# Tuning an antibody against a DUF1902 protein

The target is a DUF1902 domain-containing protein from Methylococcaceae.

Target sequence: MNQPLKISAQWDEEAHVWVATSNDVAGLAIEASTIDGLIERLKIVIPELMALNHQELTGDELPFMLDGFMTTRTHAH

Starting antibody Fv, numbered sequentially along each chain: VH: EVQLQQSGADLVKPGASVKLSCTASGFTITDYYIHWVKQRPEQGLEWIGRINNYEGTLKYDPKFQGKATITTDTSSNTAYLQLSSLTSEDTAVYYCASSLQALGFLLQYWGQGTSVTVSS VL: DIQMTQSPASLSASVGETVTITCRASGNIDKRVAWYQQKQGKSPQLLVYSASFLADGVPSRFSGSGSGTQYSLKINSLQPEDFGSYYCQHLYNPTVTFGGGTKLEIK

Predicted complex (target, then binder):
Amino acid sequence: MNQPLKISAQWDEEAHVWVATSNDVAGLAIEASTIDGLIERLKIVIPELMALNHQELTGDELPFMLDGFMTTRTHAH
Amino acid sequence: EVQLQQSGADLVKPGASVKLSCTASGFTITDYYIHWVKQRPEQGLEWIGRINNYEGTLKYDPKFQGKATITTDTSSNTAYLQLSSLTSEDTAVYYCASSLQALGFLLQYWGQGTSVTVSS
Amino acid sequence: DIQMTQSPASLSASVGETVTITCRASGNIDKRVAWYQQKQGKSPQLLVYSASFLADGVPSRFSGSGSGTQYSLKINSLQPEDFGSYYCQHLYNPTVTFGGGTKLEIK
């Protein structure tokens, strides 16, 4: 597998957390309050979930990309 | 050996409140999401909300905002669902369900359900 | 937000038949769907996640498929223990939404 695993991140304004989901890592749904925290958790859980799902692991590394956005606001005055 | 044990059936009057419990064994609730699901007689499943005990976050379906309150007591490994201002529409079986933190939207393990009957 | 429309609402079939239950999302959910079985008098159980992944212990006669907005659960060679209700669920947004359910009666 040459392409990185695709992870989508969405900001949940009510809960103040990033929510990561993926079509490449079956069933993935994990939260973290910061992007850095999300990345650190993803590094731990992605290989665990792929093993649990019986998804084949190729090579010594599992590259992944994190793609997401946040809409927010600021005071004009 | 993961198990969710729910409290027994309740018969309550309209306008009262009820607090249902869901005790986990075989895992520590701080490592899992706990969800609550409503099922009225011969009806489908309605998701009420979830608590993420690791991040301390709560999420409710908008239909249950103000009706339901989800809490946990980590020392007893127990989650609670409190329902307020009960009406006949609240007569249902209530399930707790859990998932690994990394599978936070899947309901992998289910309790046996608690029947709540609201009658005058 | 994403609505899930499940069909049919009820279904009768004989043992040994193959049945298909469908779930349509109001927008693209990119295979982020799960299926649950609830046998009569029992708690629901997870069958399928991510459209096509079977949960551990689920018989291979169950299969899920679909993409975009259209998803299906197929039960090959129906057995008497398959009687009950089936629900789809989307996993696309932080909220959880179930389909309306399909009651499967064995006849």
């Amino acid at each position: 597998m040459n392409q990185p695993l695709k992870i989508s991140a969405q900001w949940d304004e009510e809960a103040h957390v990033w929510v990561a989901t993926s079509n490449d890592v079956a069933g993935l749904a994990i939260e973290a309050s910061t992007i850095d925290g999300l990345i650190e958790r993803l590094k731990i859980v992605i290989p665990e979930l792929m093993a649990l799902n019986h998804q084949e692991l190729t090579g010594d590394e599992l590259p992944f990309m994190l793609d997401g956005f946040m809409t927010t606001r600021t005071h004009a005055h | 050996e993961v198990q969710l044990q729910q409290s027994g059936a309740d018969l309550v009057k309209p306008g009262a409140s009820v607090k249902l419990s869901c005790t986990a064994s075989g895992f520590t609730i701080t490592d899992y999401y706990i969800h609550w699901v409503k099922q009225r007689p011969e009806q489908g499943l309605e998701w009420i909300g979830r608590i993420n005990n690791y991040e301390g976050t709560l999420k409710y379906d908008p239909k249950f905002q103000g009706k339901a309150t989800i809490t946990t007591d980590t020392s007893s490994n127990t989650a609670y669902l409190q329902l307020s201002s009960l009406t006949s529409e609240d007569t249902a079986v209530y399930y707790c369900a859990s998932s690994l933190q990394a599978l936070g939207f899947l309901l992998q393990y289910w309790g046996q359900g608690t029947s709540v009957t609201v009658s005058s | 937000d994403i609505q899930m429309t499940q069909s049919p609402a009820s279904l009768s079939a004989s043992v040994g038949e193959t049945v298909t239950i469908t779930c349509r999302a109001s927008g693209n959910i990119d295979k982020r769907v799960a299926w649950y079985q609830q046998k009569q008098g029992k708690s629901p159980q997870l069958l399928v996640y991510s459209a096509s992944f079977l949960a551990d212990g689920v018989p291979s006669r169950f299969s899920g498929s679909g993409s975009g907005t259209q998803y299906s659960l197929k039960i090959n060679s129906l057995q008497p223990e398959d009687f009950g209700s089936y629900y789809c669920q989307h996993l696309y947004n932080p909220t959880v939404t179930f389909g309306g359910g399909t009651k499967l009666e064995i006849k």

All structures and binding outcomes here are computed predictions, not measurements.

Step 1. Q: What happens with heavy-chain E to D at position 55 and light-chain D to E at position 30? A: Predicted binding is weaker than for the parent, the best design so far. Heavy-chain E55, in CDR-H2, forms a salt bridge with target R41, and light-chain D30, in CDR-L1, hydrogen-bonds to target N23. Both charges survive, so reach may matter, but the variant cannot be placed reliably.

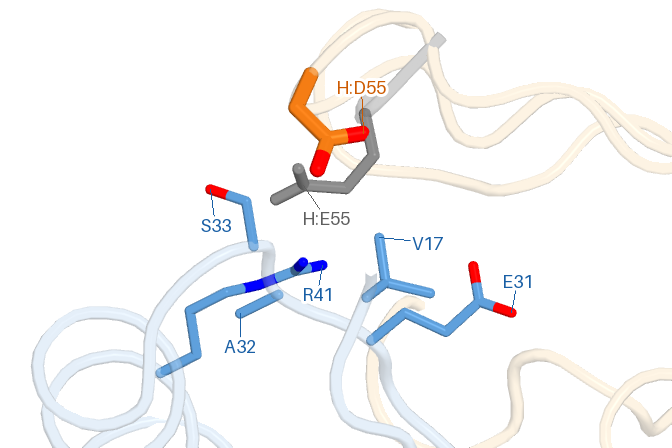
Heavy-chain E to D at position 55 near target E31, A32 and R41, with the old side chain gray, the new one orange and the target blue. Each close-up shows one of several predicted models, with close polar atoms joined by dashes; a bond that most other predictions lack is treated as absent in the text.

Step 2. Q: How about heavy-chain F to M at position 105 and light-chain S to N at position 50? A: This is a poorer predicted binder. Heavy-chain F105, in CDR-H3, covers target V19, T21 and A29, while light-chain S50, in CDR-L2, hydrogen-bonds to target G27's backbone. Methionine may cover that patch less well than a ring, though the new pose is uncertain.

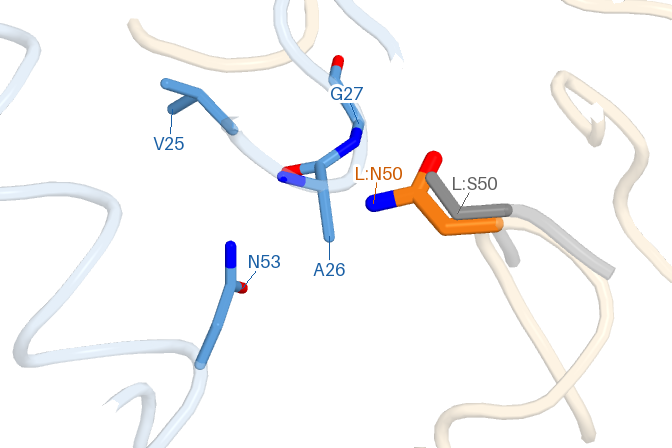
Light-chain S to N at position 50, overlaid on the parent's pose near target A26 and G27.

Step 3. Q: And light-chain Y to V at position 49 with S to Y at position 50? A: Predicted binding is much weaker. Light-chain Y49, a framework residue, rests against target A26 and hydrogen-bonds to target N53. Valine probably falls short, and the new tyrosine may crowd the target loop, but no dependable pose confirms either.

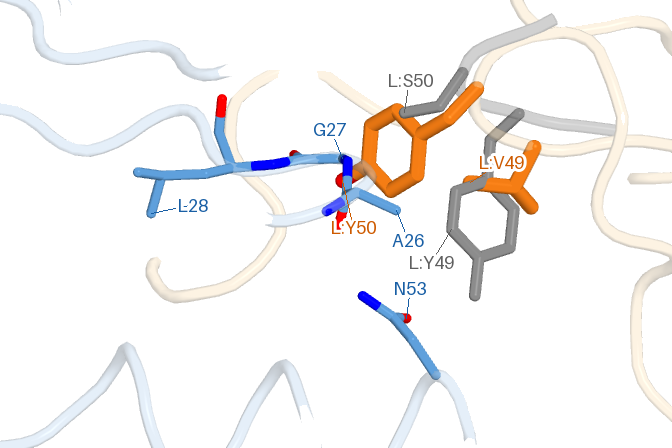
Light-chain Y to V at position 49 and S to Y at position 50, overlaid on the parent's pose near target A26, G27 and N53.

Step 4. Q: What follows from heavy-chain R to K at position 50 and T to K at position 57? A: The design ranks about level, and the parent stays. Heavy-chain K50 preserves the salt bridge to target E31. Heavy-chain K57 still touches target V17 but gives up threonine's hydrogen bond to E31, which appears dispensable here.

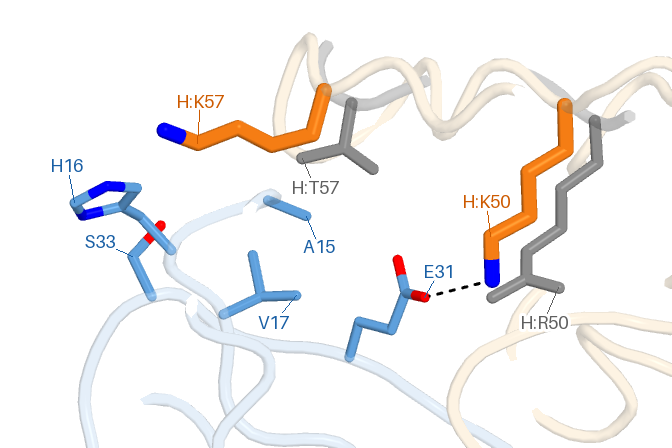
Heavy-chain R to K at position 50 and T to K at position 57, near target V17 and E31.

Step 5. Q: What about heavy-chain E to L at position 55 and L to M at position 103? A: Predicted binding is stronger, making this the new parent. Heavy-chain L55 gives up the salt bridge to target R41 and lies against target E31 and A32. Heavy-chain M103, like the leucine before it, contacts target G27 and L49. Removing an acid beside target E31 could ease repulsion, though neither mutation is tested alone.

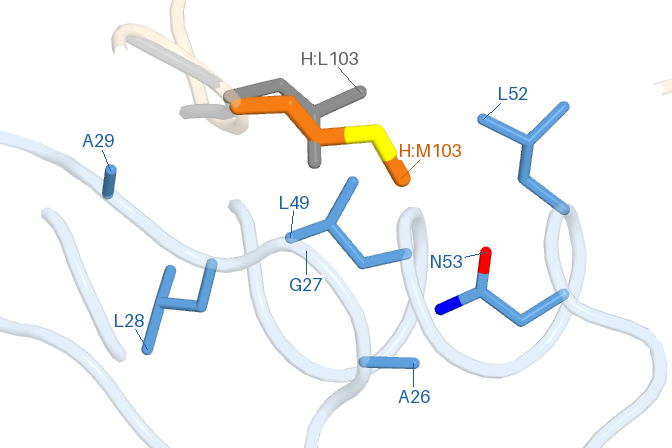
Heavy-chain L to M at position 103, near target G27, L49 and L52.

Step 6. Q: How do light-chain R to Y at position 32 and S to Q at position 50 fare? A: The variant is expected to be a stronger binder and becomes the parent. Light-chain Y32 keeps the hydrogen bond to target T21 and adds one to target S22's backbone. Light-chain Q50 keeps its bond to target G27 and also reaches target S22 and N23. Its long amide side chain plausibly suits this polar loop.

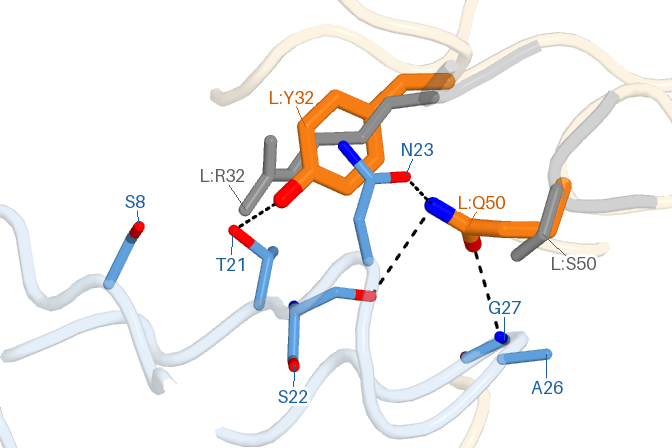
Light-chain R to Y at position 32 and S to Q at position 50, near target T21, S22, N23 and G27.

Step 7. Q: What comes of light-chain D to E at position 30 and Y to R at position 32? A: It ranks lower. Light-chain E30 still hydrogen-bonds to target N23, but the backbone bond disappears. Light-chain R32 bonds to target T21 and N23 while letting go of S22. Glutamate at position 30 also features in step 1, so it is a suspect.

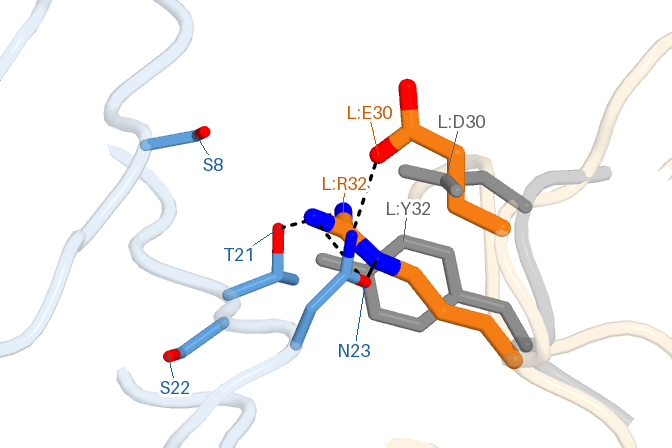
Light-chain D to E at position 30 and Y to R at position 32, near target T21, S22 and N23.

Step 8. Q: And heavy-chain T to S at position 57 with light-chain P to R at position 94? A: Predicted binding is essentially unchanged, so neither is kept. Heavy-chain S57 retains the hydrogen bond to target E31. In CDR-L3, light-chain P94 only grazes target D12, whereas arginine contacts target D12 and V19 and hydrogen-bonds to Q10, without evident benefit.

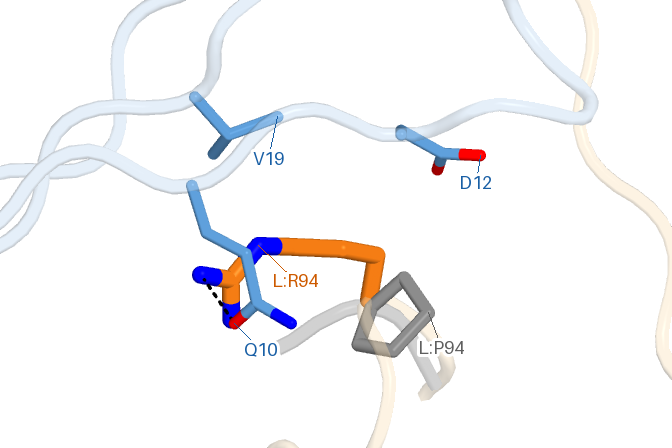
Light-chain P to R at position 94, near target Q10, D12 and V19.

Step 9. Q: What if heavy-chain Y to E at position 54 accompanies light-chain P to R at position 94? A: The result is a tie, and the parent remains. Heavy-chain E54 replaces ring packing on target R41 with a salt bridge, and light-chain R94 pairs with target D12. Such pairs may barely repay the cost of shedding water.

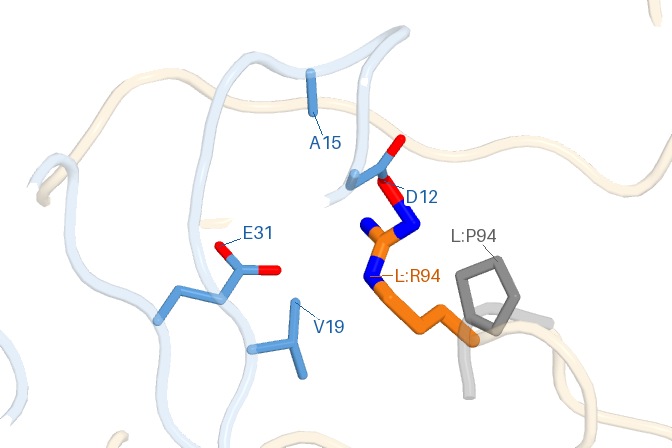
Light-chain P to R at position 94, near target D12 and V19.

Step 10. Q: How about light-chain Y to G at position 32 and P to H at position 94? A: A weaker binder is expected. Light-chain H94 hydrogen-bonds to target D12 and touches V19, but light-chain G32 has no side chain to hold target T21 and S22. That loss probably outweighs the additions.

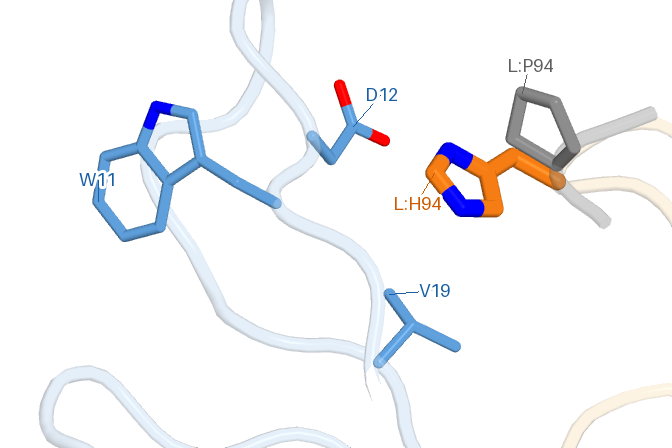
Light-chain P to H at position 94, near target D12 and V19.

Step 11. Q: What happens with heavy-chain Y to E at position 54 and G to A at position 104? A: The ranking hardly moves, and the parent stays. Heavy-chain E54 again pairs with target R41. Heavy-chain A104 keeps the backbone hydrogen bond to target A29 and adds packing there, so a methyl group seems to fit.

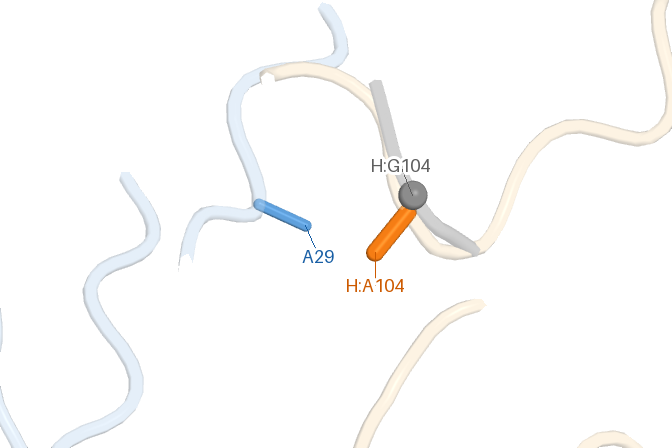
Heavy-chain G to A at position 104, beside target A29.

Step 12. Q: And heavy-chain Y to L at position 33 with light-chain Y to F at position 49? A: Predicted binding is similar, and neither carries forward. Heavy-chain L33, in CDR-H1, loses tyrosine's hold on target E31. Light-chain F49 drops the hydrogen bond to target N53 but still covers A26, G27 and N53, suggesting that the ring matters more than its hydroxyl.

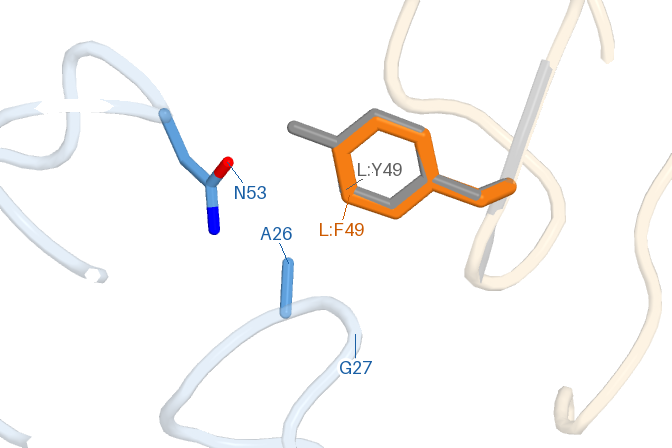
Light-chain Y to F at position 49, near target A26, G27 and N53.

Step 13. Q: What do light-chain Y to R at position 32 and V to L at position 96 bring? A: This is a better predicted binder and the new parent. Light-chain R32 trades contact with target S22 for a hydrogen bond to N23, and light-chain N93 gains one to target D12. Neither residue at light-chain position 96 holds the target, so any effect is presumably indirect. Arginine also appears in lower-ranked step 7, so its partner mutation seems to matter.

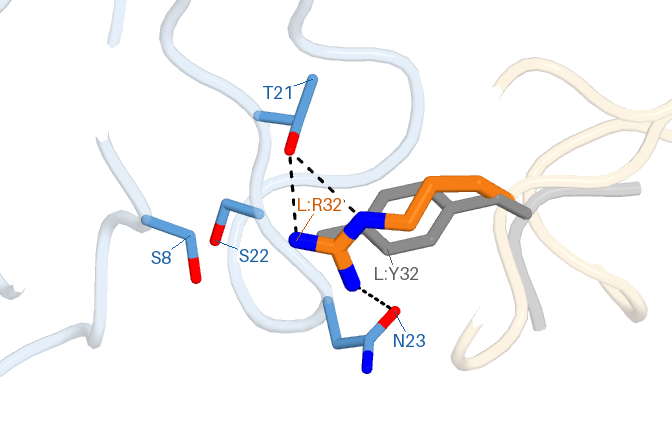
Light-chain Y to R at position 32, near target T21, S22 and N23.

Step 14. Q: What about heavy-chain A to H at position 102 and light-chain F to L at position 53? A: It ranks far lower. Heavy-chain H102 keeps the backbone bond to target A29 and gains contacts with I30 and R41, but leaves L49. Light-chain L53 only brushes target A26, where phenylalanine covers A26, N53 and Q55. Either loss of packing could be responsible.

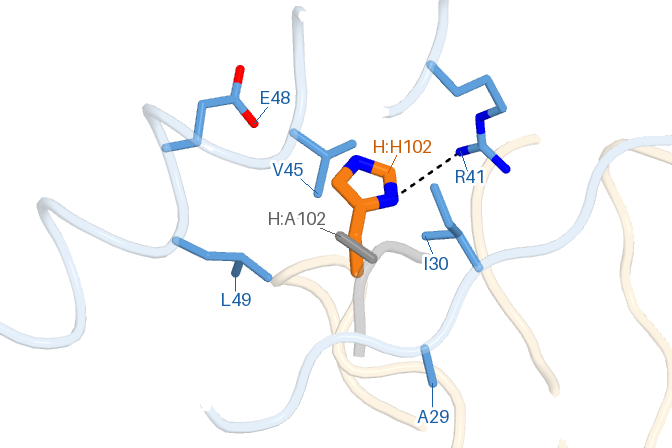
Heavy-chain A to H at position 102, near target A29, I30, R41, V45 and L49.

Step 15. Q: How do heavy-chain Y to P at position 33 and Y to E at position 54 fare? A: Predicted binding holds steady, and the parent is retained. Heavy-chain P33 abandons target E31, while heavy-chain E54 forms its salt bridge with target R41. As in step 12, the other partners of E31 may suffice.

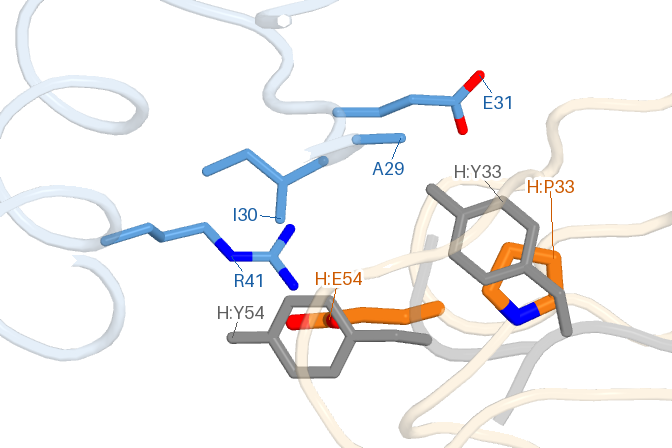
Heavy-chain Y to P at position 33 and Y to E at position 54, near target E31 and R41.

Step 16. Q: What follows from heavy-chain A to R at position 102 and L to Y at position 106? A: The variant is expected to be a much weaker binder. Heavy-chain Y106 rests on target G27, which leucine hardly reaches. Heavy-chain R102 keeps target A29 and V45 but, like histidine, loses L49. Large polar side chains probably suit this hydrophobic helix face poorly.

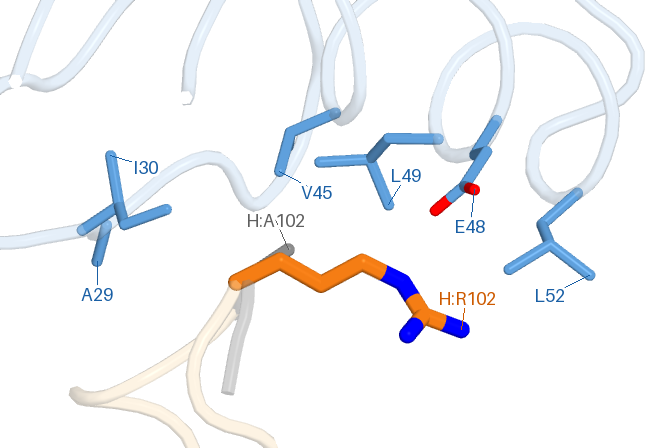
Heavy-chain A to R at position 102, near target A29, V45 and L49.

The best design comes from step 13 and ranks far above the start, with a confidently modelled interface. It carries heavy-chain L55 and M103 and light-chain Q50 and L96, with light-chain position 32 back at arginine.

Final sequence: VH: EVQLQQSGADLVKPGASVKLSCTASGFTITDYYIHWVKQRPEQGLEWIGRINNYLGTLKYDPKFQGKATITTDTSSNTAYLQLSSLTSEDTAVYYCASSLQAMGFLLQYWGQGTSVTVSS VL: DIQMTQSPASLSASVGETVTITCRASGNIDKRVAWYQQKQGKSPQLLVYQASFLADGVPSRFSGSGSGTQYSLKINSLQPEDFGSYYCQHLYNPTLTFGGGTKLEIK

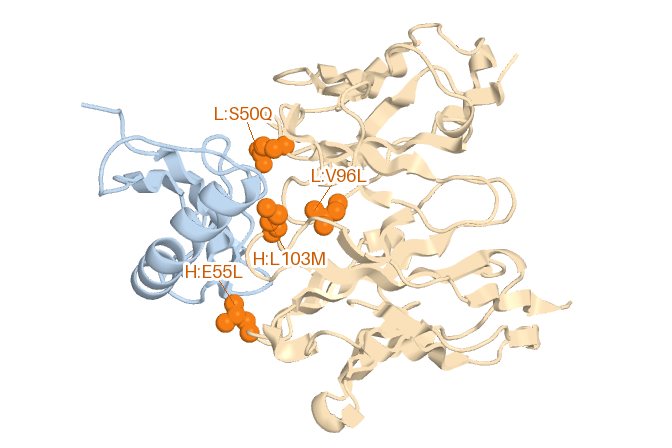
The final complex, with the target pale blue, the binder pale orange and side chains that differ from the start as orange spheres.

So what does this target want? The predictions favor a CDR-H3 whose backbone pairs with target A29, with small residues at heavy-chain 102 and 104, a hydrophobic one at 103 against target L49, and phenylalanine at 105 over target V19. Around target E31, they favor a positive charge at heavy-chain 50 and leucine at 55, while heavy-chain 33, 54 and 57 look tolerant.

On the light chain, they favor aspartate at 30, arginine or tyrosine at 32 and glutamine at 50 to hydrogen-bond with target T21 through N23, plus aromatic rings at 49 and 53 over target A26 and N53. They disfavor bulky polar residues at heavy-chain 102, glutamate at light-chain 30, glycine at light-chain 32 and loss of those rings, while extra salt bridges bring no clear gain. Because mutations come in pairs, each single-position preference remains an inference.